An antibody Fv against a Flavobacterium DUF3892 protein

A serine at the end of a helix marked the site on this target, a DUF3892 domain-containing protein from Flavobacterium: its backbone paired directly with the antibody's CDR-H3. All structures and binding changes here were computed, not measured.

Target: MERYYISQVRKDIHGVVTDVMLHFSNSQTLSIIGIKNTAFVIQLINSGNSVYTMIWGYPTWHSGAEVSVVRSADGRSYLRTNRNQNDRDNLDNLFPLQN

Starting Fv: VH: QVQLQQSDAELVKPGASVKISCKASGYDFEYFSMHWVKQKPEQGLEWIGYIRVFGDYTKYNEKFKGKATLTADKSSSTAYMQLNSLTSEDSAVYFCKMGFAGYWGQGTTLTVSS VL: DIVMTQSQKFMSTSLGNRVSVTCKASQNIGNYLAWFQQKPGQSPKTLIYSASTRHSGVPDRFTGSGSGTDFTLTINNVQSEDLAEYFCQQYYNSPYTFGGGTKLEIK

In silico complex, binder last:
């Protein structure tokens, strides 16, 4: 099963995720795609791909929560994890993108 | 806007080969699988395979191995499907599709006529 | 191969009614199911992915439900433009098979 993973995020001054560190898995290997913006990840999900967070749990990475696309009241799309529909709850526990 | 523009309808003789194209725009072509689907009115829809430039990977429905060959050109954002040793059973409409559940191309009608 | 069964080949309804199109998988496919709409003379259009998530631009009168083996596409408040054939497809395991389709007629 092919999956994409987000390991790190970049947020704007309002705390909204704008960019991610993206990875690809074919169940045997984990490959780095690199830094992608939120629009790219939304397109992945909207084309039927599975996207999860990766959570560090010494000594290795573990599959985290599923990432979904949610539309805000103003019609903009954004990413979240969990099913509780909290805008800021999703992805917030990931490490920040390195400079 | 995601768009998938397929090549024009083809009329070919049995035994020949044809190469159908699907030009993608509106997304980063490299990182999304391009799927191919066959439609015949009496037999419904059949998944042929997909190609993904990232990781240089193709996957085929076993039924279409040897019949179909999938390739892609990253620089032109174009996927190709070559169909070999054509018979009347290959007459169908062929679609490209972005990912497992993404946007569809307009279709390419292939008619194999003796 | 995973067999996808749409037992209703034809359905007929009136404007404003609610209709349900069913799709059954021969094995558990989780939520790896999509619904497509194909209007006469057109290419398919994605309606639903992940069993219940609407694709971009799809009206909210289209809803998907189910998981595992039994799936339903529900069309509320049927409109004249909903005249189409509806297909399910599983994308759990290769080959990624389609259902046989359900043609919706509107009177």
């Amino acid at each position: 099963m092919e999956r994409y993973y987000i390991s790190q995020v970049r947020k704007d001054i309002h705390g909204v995720v704008t960019d991610v560190m993206l990875h690809f898995s074919n169940s045997q290997t984990l490959s780095i795609i690199g830094i992608k913006n939120t629009a790219f990840v939304i397109q992945l999900i909207n084309s039927g791909n599975s996207v999860y967070t990766m959570i560090w749990g010494y000594p290795t990475w573990h599959s985290g929560a599923e990432v979904s696309v949610v539309r805000s009241a103003d019609g903009r799309s954004y990413l979240r994890t969990n099913r509780n529909q909290n805008d800021r709850d999703n992805l917030d526990n990931l490490f920040p993108l390195q400079n | 806007q995601v768009q998938l523009q397929q090549s024009d309808a083809e009329l070919v003789k049995p035994g020949a080969s044809v190469k159908i194209s699907c030009k993608a725009s509106g997304y980063d072509f490299e990182y999304f699988s391009m799927h191919w689907v066959k439609q015949k009115p009496e037999q419904g829809l059949e998944w042929i395979g997909y190609i993904r430039v990232f990781g240089d990977y193709t996957k085929y429905n076993e039924k279409f191995k040897g019949k179909a060959t999938l390739t892609a050109d990253k620089s032109s954002s174009t996927a190709y499907m070559q169909l070999n040793s054509l018979t009347s059973e290959d007459s169908a409409v062929y679609f490209c599709k972005m990912g497992f559940a993404g946007y569809w191309g307009q279709g390419t009608t292939l008619t194999v006529s003796s | 191969d995973i067999v996808m069964t749409q037992s209703q080949k034809f359905m007929s309804t009136s404007l404003g009614n609610r209709v349900s199109v069913t799709c059954k998988a021969s094995q558990n496919i989780g939520n790896y199911l999509a619904w497509f709409q194909q209007k006469p003379g057109q290419s398919p259009k994605t309606l639903i992915y992940s069993a219940s998530t609407r694709h971009s631009g799809v009206p909210d009168r289209f809803t998907g439900s189910g998981s595992g083996t039994d799936f339903t596409l529900t069309i509320n408040n049927v409109q004249s433009e909903d005249l189409a054939e509806y297909f399910c497809q599983q994308y759990y395991n290769s080959p990624y098979t389609f259902g046989g389709g359900t043609k919706l007629e509107i009177k």

Numbering is sequential along each chain, and residues without VH or VL belong to the target. CDR-H3 held that serine, Ser47, while CDR-H1 lay across Lys36 and Phe40, CDR-H2 covered Glu2 and Phe24, and VL met Ile45 and Asn46. Each design was made from the best so far, the incumbent.

The first design put tyrosine in place of VH Arg52, tryptophan in place of VH Phe54, glutamine in place of VL Ser56 and glutamate in place of VL Tyr92. The arginine had paired with Glu2, the phenylalanine had covered Phe24, Ser31 and Ile33, and the VL residues had grazed Arg71 and Met1, respectively. In this variant, predicted recognition was far poorer. No reliable pose emerged; the new rings may have crowded each other near Phe24.

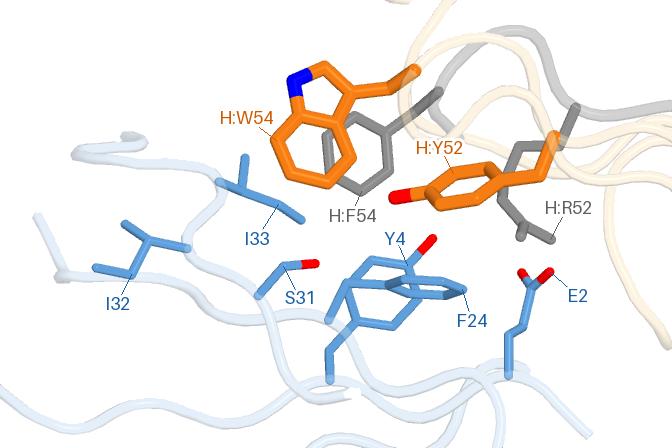
VH Tyr52 and Trp54 near target Glu2 and Phe24, with old side chains gray, new ones orange and the target blue. These views use one predicted model apiece and draw its polar contacts as dashes; the discussion ignores those that don't recur across predictions.

Next came asparagine in place of VH Gly26, isoleucine in place of VH Tyr31 and alanine in place of VL Tyr91. The glycine backbone had bonded to Gln43, VH Tyr31 had rested on Ile33, Lys36 and Phe40, and VL Tyr91 had brushed Gly48. Computed affinity declined sharply. The complex was uncertain, and losing either ring or the flexible glycine could have been responsible.

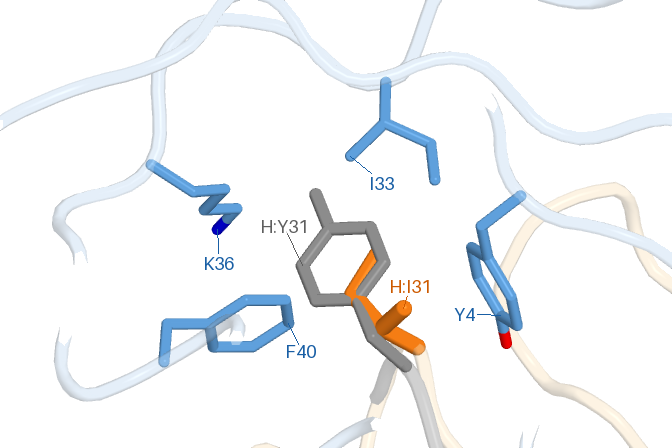
Isoleucine in place of VH Tyr31, with target Ile33, Lys36 and Phe40.

Phenylalanine in place of VH Tyr57 altered a residue just within reach of Glu2. In predicted binding, it was neither a gain nor a loss. The faint contact persisted, suggesting that the hydroxyl contributed little.

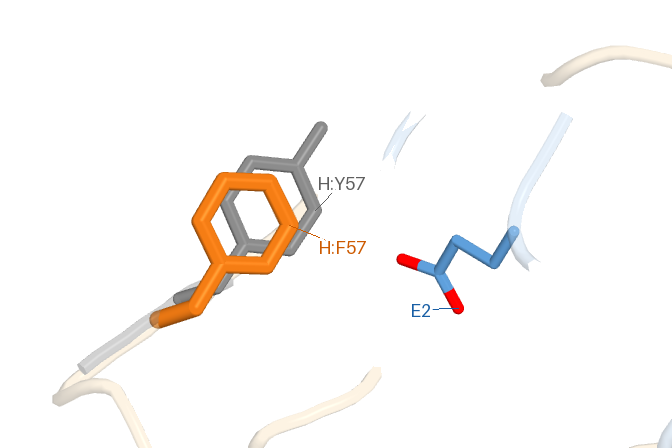
Phenylalanine in place of VH Tyr57, beside target Glu2.

Another design combined phenylalanine in place of VH Tyr31 and tyrosine in place of VH Phe54, both against Ile33, with aspartate in place of VL Tyr32, against Met1, and lysine in place of VL His55, bonded to the Asn46 backbone. Modelled recognition was poorer. VH Phe31 and VL Lys55 preserved the old contacts, VH Tyr54 bonded to Ser31 and the Ile32 backbone, and VL Asp32 only skimmed Met1. Perhaps the new VL charges cost more than the added hydrogen bonds returned.

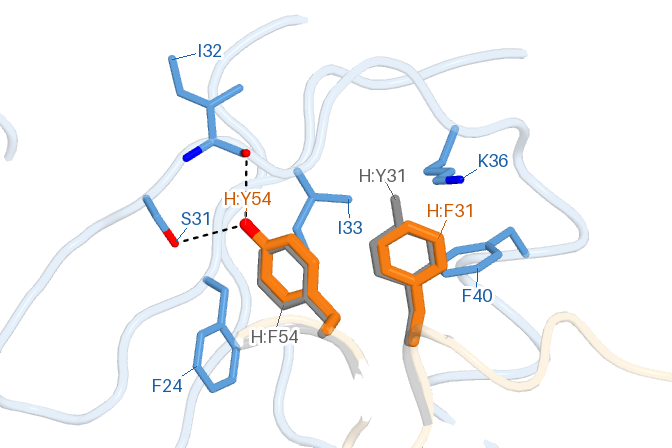
VH Phe31 and Tyr54 as replacements, with target Ser31, Ile33 and Phe40.

Phenylalanine in place of VH Tyr31 returned with isoleucine in place of VH Arg52, the partner of Glu2, and alanine in place of VH Phe100, backbone-bonded to Ser47. Predicted affinity held steady. VH Phe31 and Ala100 kept their predecessors' contacts, while the isoleucine retained Phe24 without the salt bridge. New contacts, including VH Tyr50 packing against Glu2 and VH Tyr57 against Asn26, may have compensated.

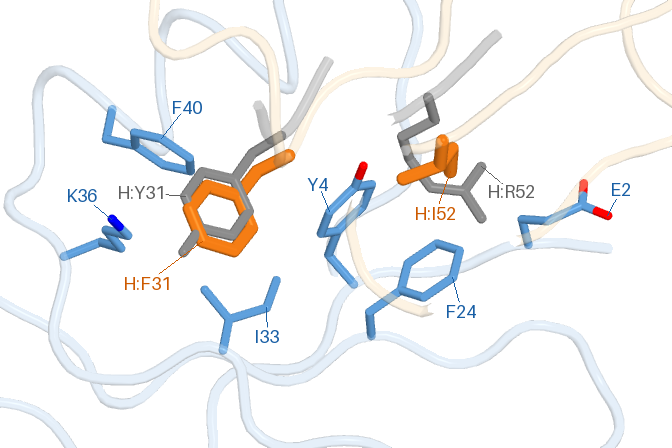
VH Phe31 and Ile52 as replacements, with target Glu2, Phe24 and Phe40.

Phenylalanine in place of VL Tyr91 removed a hydroxyl from a residue that scarcely met Gly48. For computed binding, this was a large step backward, leaving no dependable pose. The contacts did not explain it, though the hydroxyl might have supported the antibody's own loops.

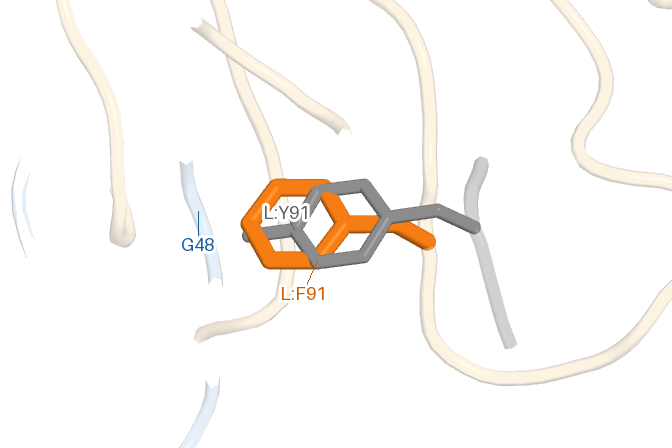
Phenylalanine in place of VL Tyr91, near target Gly48.

Lysine in place of VH Tyr31, glutamate in place of both VH Gly99 and Gly102, and arginine in place of VL Tyr32 followed. The glycines had lain lightly against Ser47, and the tyrosines against the Phe40 patch and Met1, respectively. Recognition was predicted to be much poorer. The Fv could not be placed reliably, plausibly because long charged side chains suited neither that patch nor the close approach to Ser47.

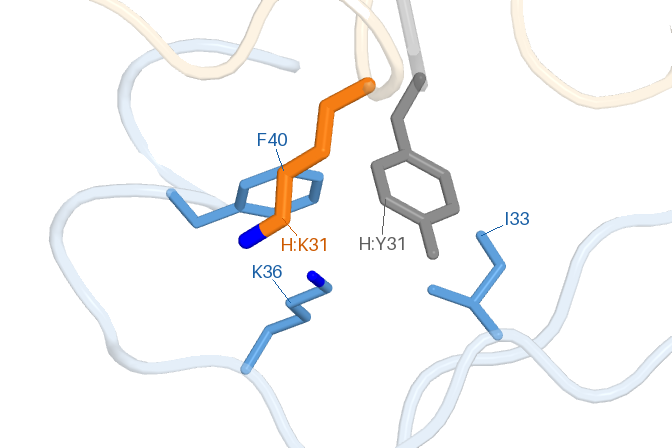
Lysine in place of VH Tyr31, overlaid on the earlier pose with target Ile33, Lys36 and Phe40.

Tryptophan in place of VH Phe54, on the Phe24 patch, was then joined by serine in place of VL Tyr32, tyrosine in place of VL Ser56 and methionine in place of VL Tyr92. Both old tyrosines had adjoined Met1, and the old serine Arg71. Expected affinity was essentially unchanged. The tryptophan covered the same patch and VL Tyr56 leaned on Arg71, but the Met1 contacts went, as did the salt bridge from VH Asp28 to Lys36 and the bond from VH Tyr31 to Tyr4. Gains and losses may have cancelled.

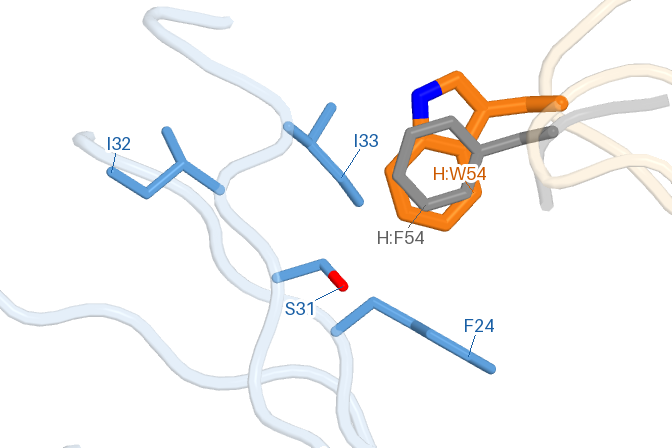
Tryptophan in place of VH Phe54, with target Phe24, Ser31 and Ile33.

The next design had leucine in place of VH Tyr50, which had bonded to Glu2, methionine in place of VH Gly102, beside Asn46 and Ser47, and tryptophan in place of VL Tyr32, against Met1. In modelled binding it fell far behind the incumbent. Without a trustworthy pose, crowding at the former glycine was only one possible cause.

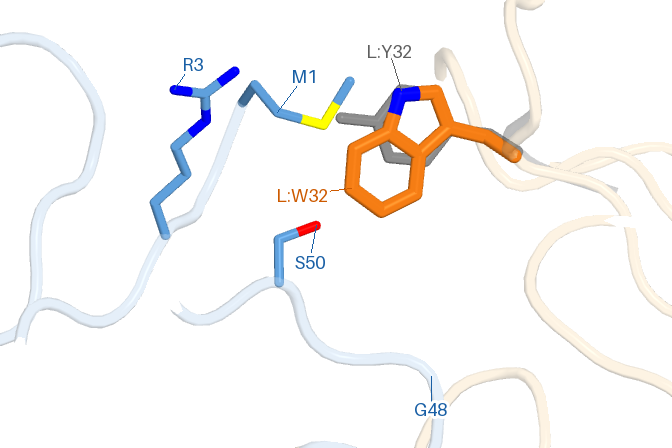
Tryptophan in place of VL Tyr32, overlaid on the earlier pose with target Met1 and Arg3.

Histidine in place of VL Tyr92 changed a marginal neighbour of Met1. Predicted recognition was intact. The histidine made no lasting contact, so that touch was probably dispensable.

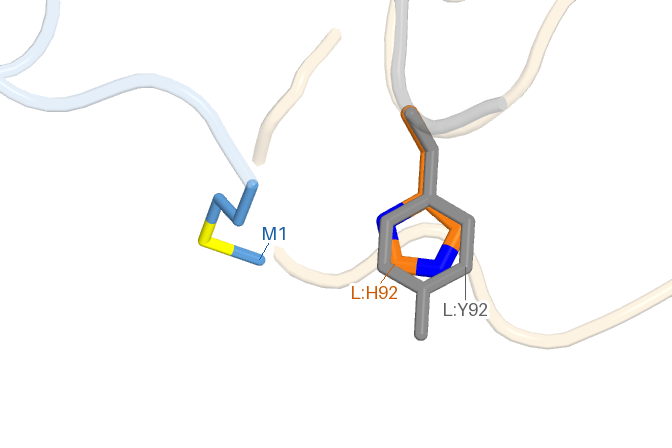
Histidine in place of VL Tyr92, near target Met1.

Asparagine in place of VH Asp28 neutralized a side chain that had paired with Lys36 and rested on Phe40. Computed affinity dropped steeply, and no convincing pose remained. The similar shapes pointed to charge as the cause, although an earlier design had kept the aspartate and lost its salt bridge without net cost.

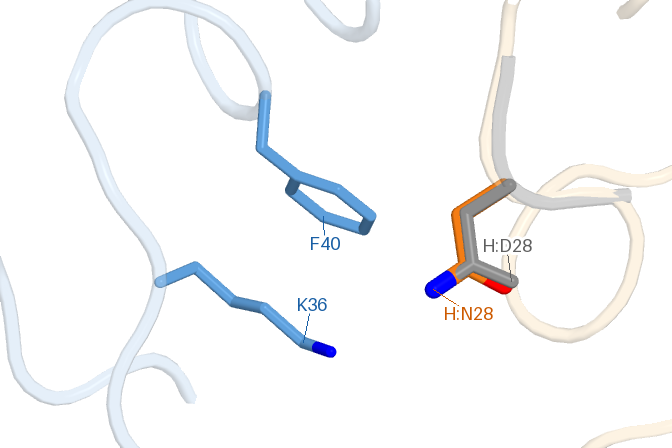
Asparagine in place of VH Asp28, with target Lys36 and Phe40.

Isoleucine in place of VH Phe32, glutamate in place of VH Tyr50 and tyrosine in place of VH Phe54 came together. The old residues had met the Phe40 helix, Glu2 and the Phe24 patch, respectively. In predicted binding the design was level with the incumbent, still the starting Fv. The isoleucine traded Phe40 for Ser47, the glutamate lost touch with the target, and the tyrosine kept Phe24 and Ile33. Fresh packing of VH Phe100 against Gly48 perhaps offset the losses.

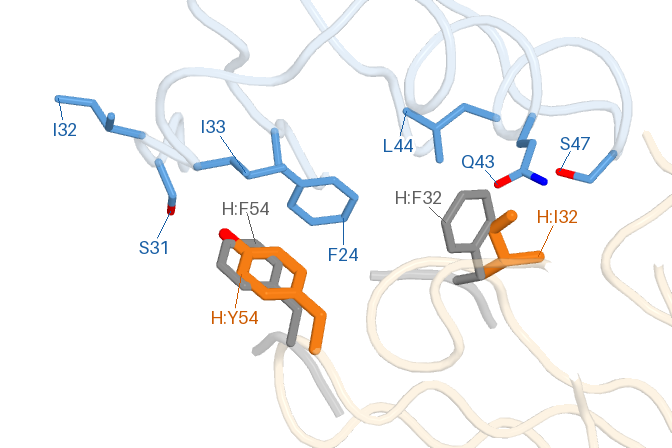
VH Ile32 and Tyr54 as replacements, with target Phe24, Leu44 and Ser47.

Then came glutamate in place of VH Asp28, the partner of Lys36, methionine in place of VH Phe100, at Ser47, and arginine in place of VL Tyr49, a framework residue against Ile45 and Asn46. Modelled recognition was better, and this became the incumbent. The glutamate kept the salt bridge, the methionine kept the backbone bond, and the arginine bonded to the Ile45 backbone. Arginine suits the exposed carbonyls at a helix end, but no single replacement could be credited.

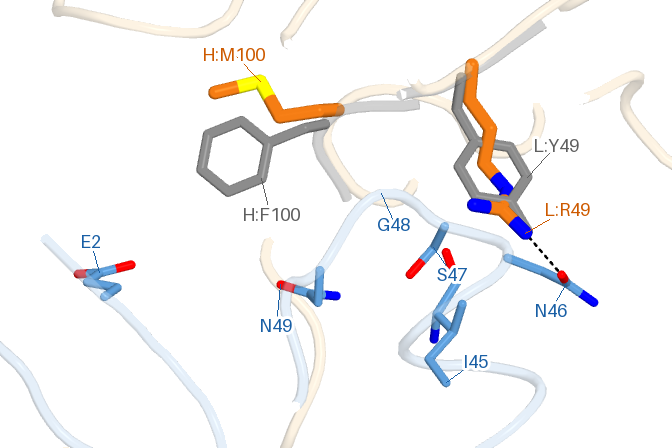
VL Arg49 and VH Met100 as replacements, with target Ile45, Asn46 and Ser47.

Aspartate in place of VH Gly99 added a side chain where the loop had only brushed Ser47. Predicted affinity improved, and the replacement was carried forward. The aspartate settled against Ser47 and hydrogen-bonded to it and to Asn49; a short carboxylate apparently had the reach to engage both polar residues without crowding them.

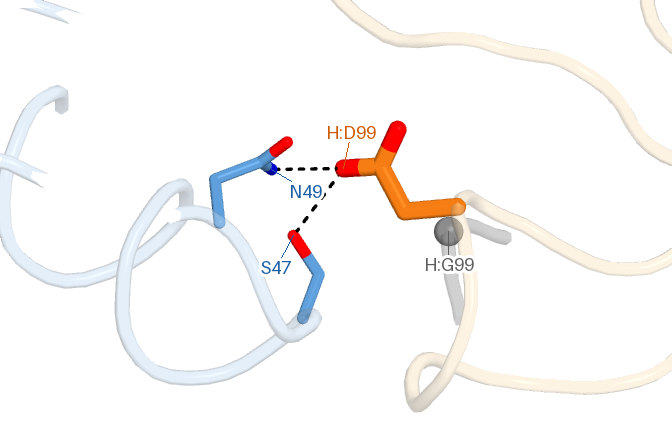
Aspartate in place of VH Gly99, with target Ser47 and Asn49.

Aspartate in place of both VH Gly26 and Gly102 accompanied asparagine in place of VL Tyr32. These had contacted Gln43, Ser47 (faintly) and Met1, respectively. In computed binding, this was a long step back from the incumbent. The pose was unresolved, possibly because one or both glycine positions lacked room for a side chain.

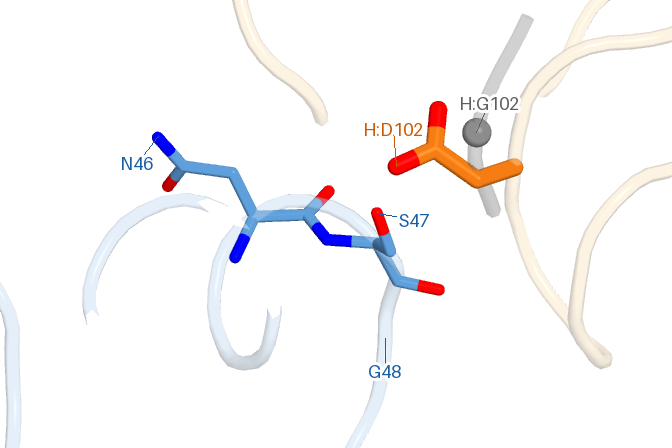
Aspartate in place of VH Gly102, with target Asn46, Ser47 and Gly48.

Another design put proline in place of VH Val53, leucine in place of VH Gly55, phenylalanine in place of VH Tyr57 and glycine in place of VH Ala101. The first two had made no stable contact, the tyrosine had grazed Glu2, and the alanine had been backbone-bonded to Ser47. Predicted recognition was better, and all four were kept. The glycine preserved that bond, the proline stayed clear of the target, and the leucine and phenylalanine made only light contacts. Elsewhere VH Arg52 gained a bond to Tyr4, VH Phe32 reached Ser47 and VH Tyr50 pressed against Glu2, while VL lost packing at Met1 and Ile45. The Fv may have reseated slightly toward VH.

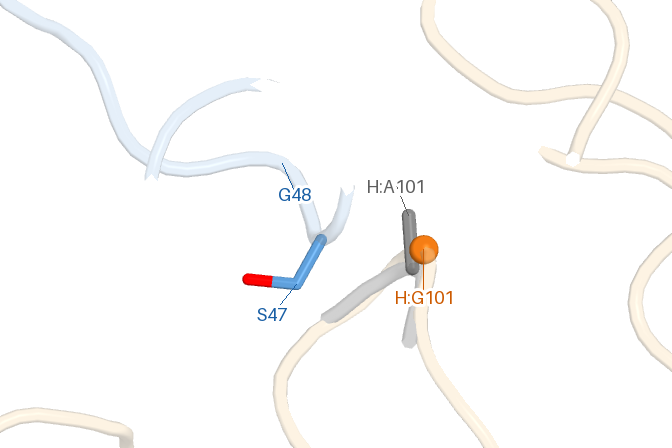
Glycine in place of VH Ala101, with target Ser47 and Gly48.

Lysine in place of VH Gly26, now only skimming Gln43, was combined with aspartate in place of both VH Gly101, bonded to Ser47, and its neighbour VH Gly102. Expected affinity declined greatly, and the incumbent stood. No credible pose was found; adjacent carboxylates may have disturbed the loop's close fit to Ser47.

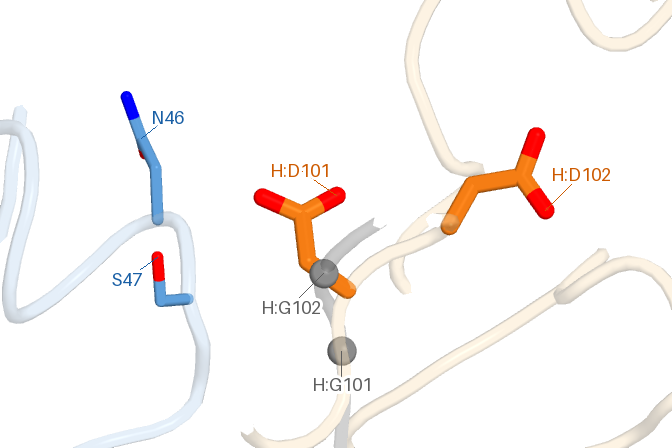
Aspartate in place of VH Gly101 and Gly102, with target Asn46 and Ser47.

The best design thus carried VH Glu28, Pro53, Leu55, Phe57, Asp99, Met100 and Gly101 with VL Arg49. It was predicted to bind far better than the start, through a confidently modelled interface.

Final Fv: VH: QVQLQQSDAELVKPGASVKISCKASGYEFEYFSMHWVKQKPEQGLEWIGYIRPFLDFTKYNEKFKGKATLTADKSSSTAYMQLNSLTSEDSAVYFCKMDMGGYWGQGTTLTVSS VL: DIVMTQSQKFMSTSLGNRVSVTCKASQNIGNYLAWFQQKPGQSPKTLIRSASTRHSGVPDRFTGSGSGTDFTLTINNVQSEDLAEYFCQQYYNSPYTFGGGTKLEIK

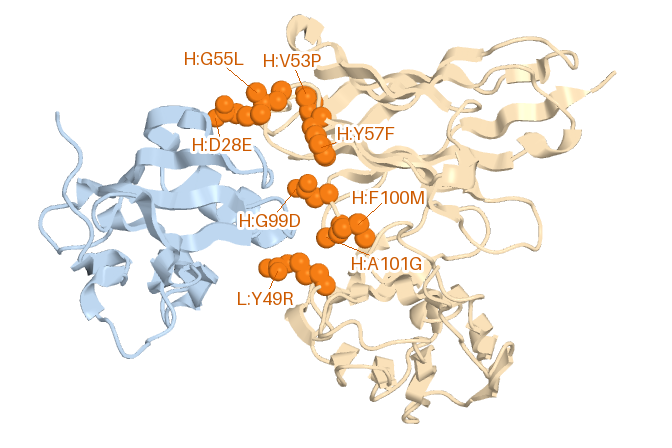
The final complex, with the target pale blue, the binder pale orange and side chains changed from the start as orange spheres.

The predictions favored a close polar grip on the helix end: a tiny residue at VH 101 pairing its backbone with Ser47, aspartate at VH 99 bonding to Ser47 and Asn49, and VL Arg49 reaching the Ile45 and Asn46 backbone. Only the aspartate's benefit was isolated. They also favored an acid at VH 28 facing Lys36 and Phe40, and aromatic rings at VH 31 and 54 over Ile33, Phe40 and Phe24. VH Phe32 covered the helix, and VH Tyr50 and Arg52 held Glu2, though each was replaceable in some combination.

The predictions argued most directly against asparagine at VH 28 and against removing the hydroxyl of VL Tyr91. Every design that replaced VH Gly26 or Gly102, or took the ring from VH 31, also fared far worse, always alongside other replacements, so the safer choice was to keep those glycines and that ring.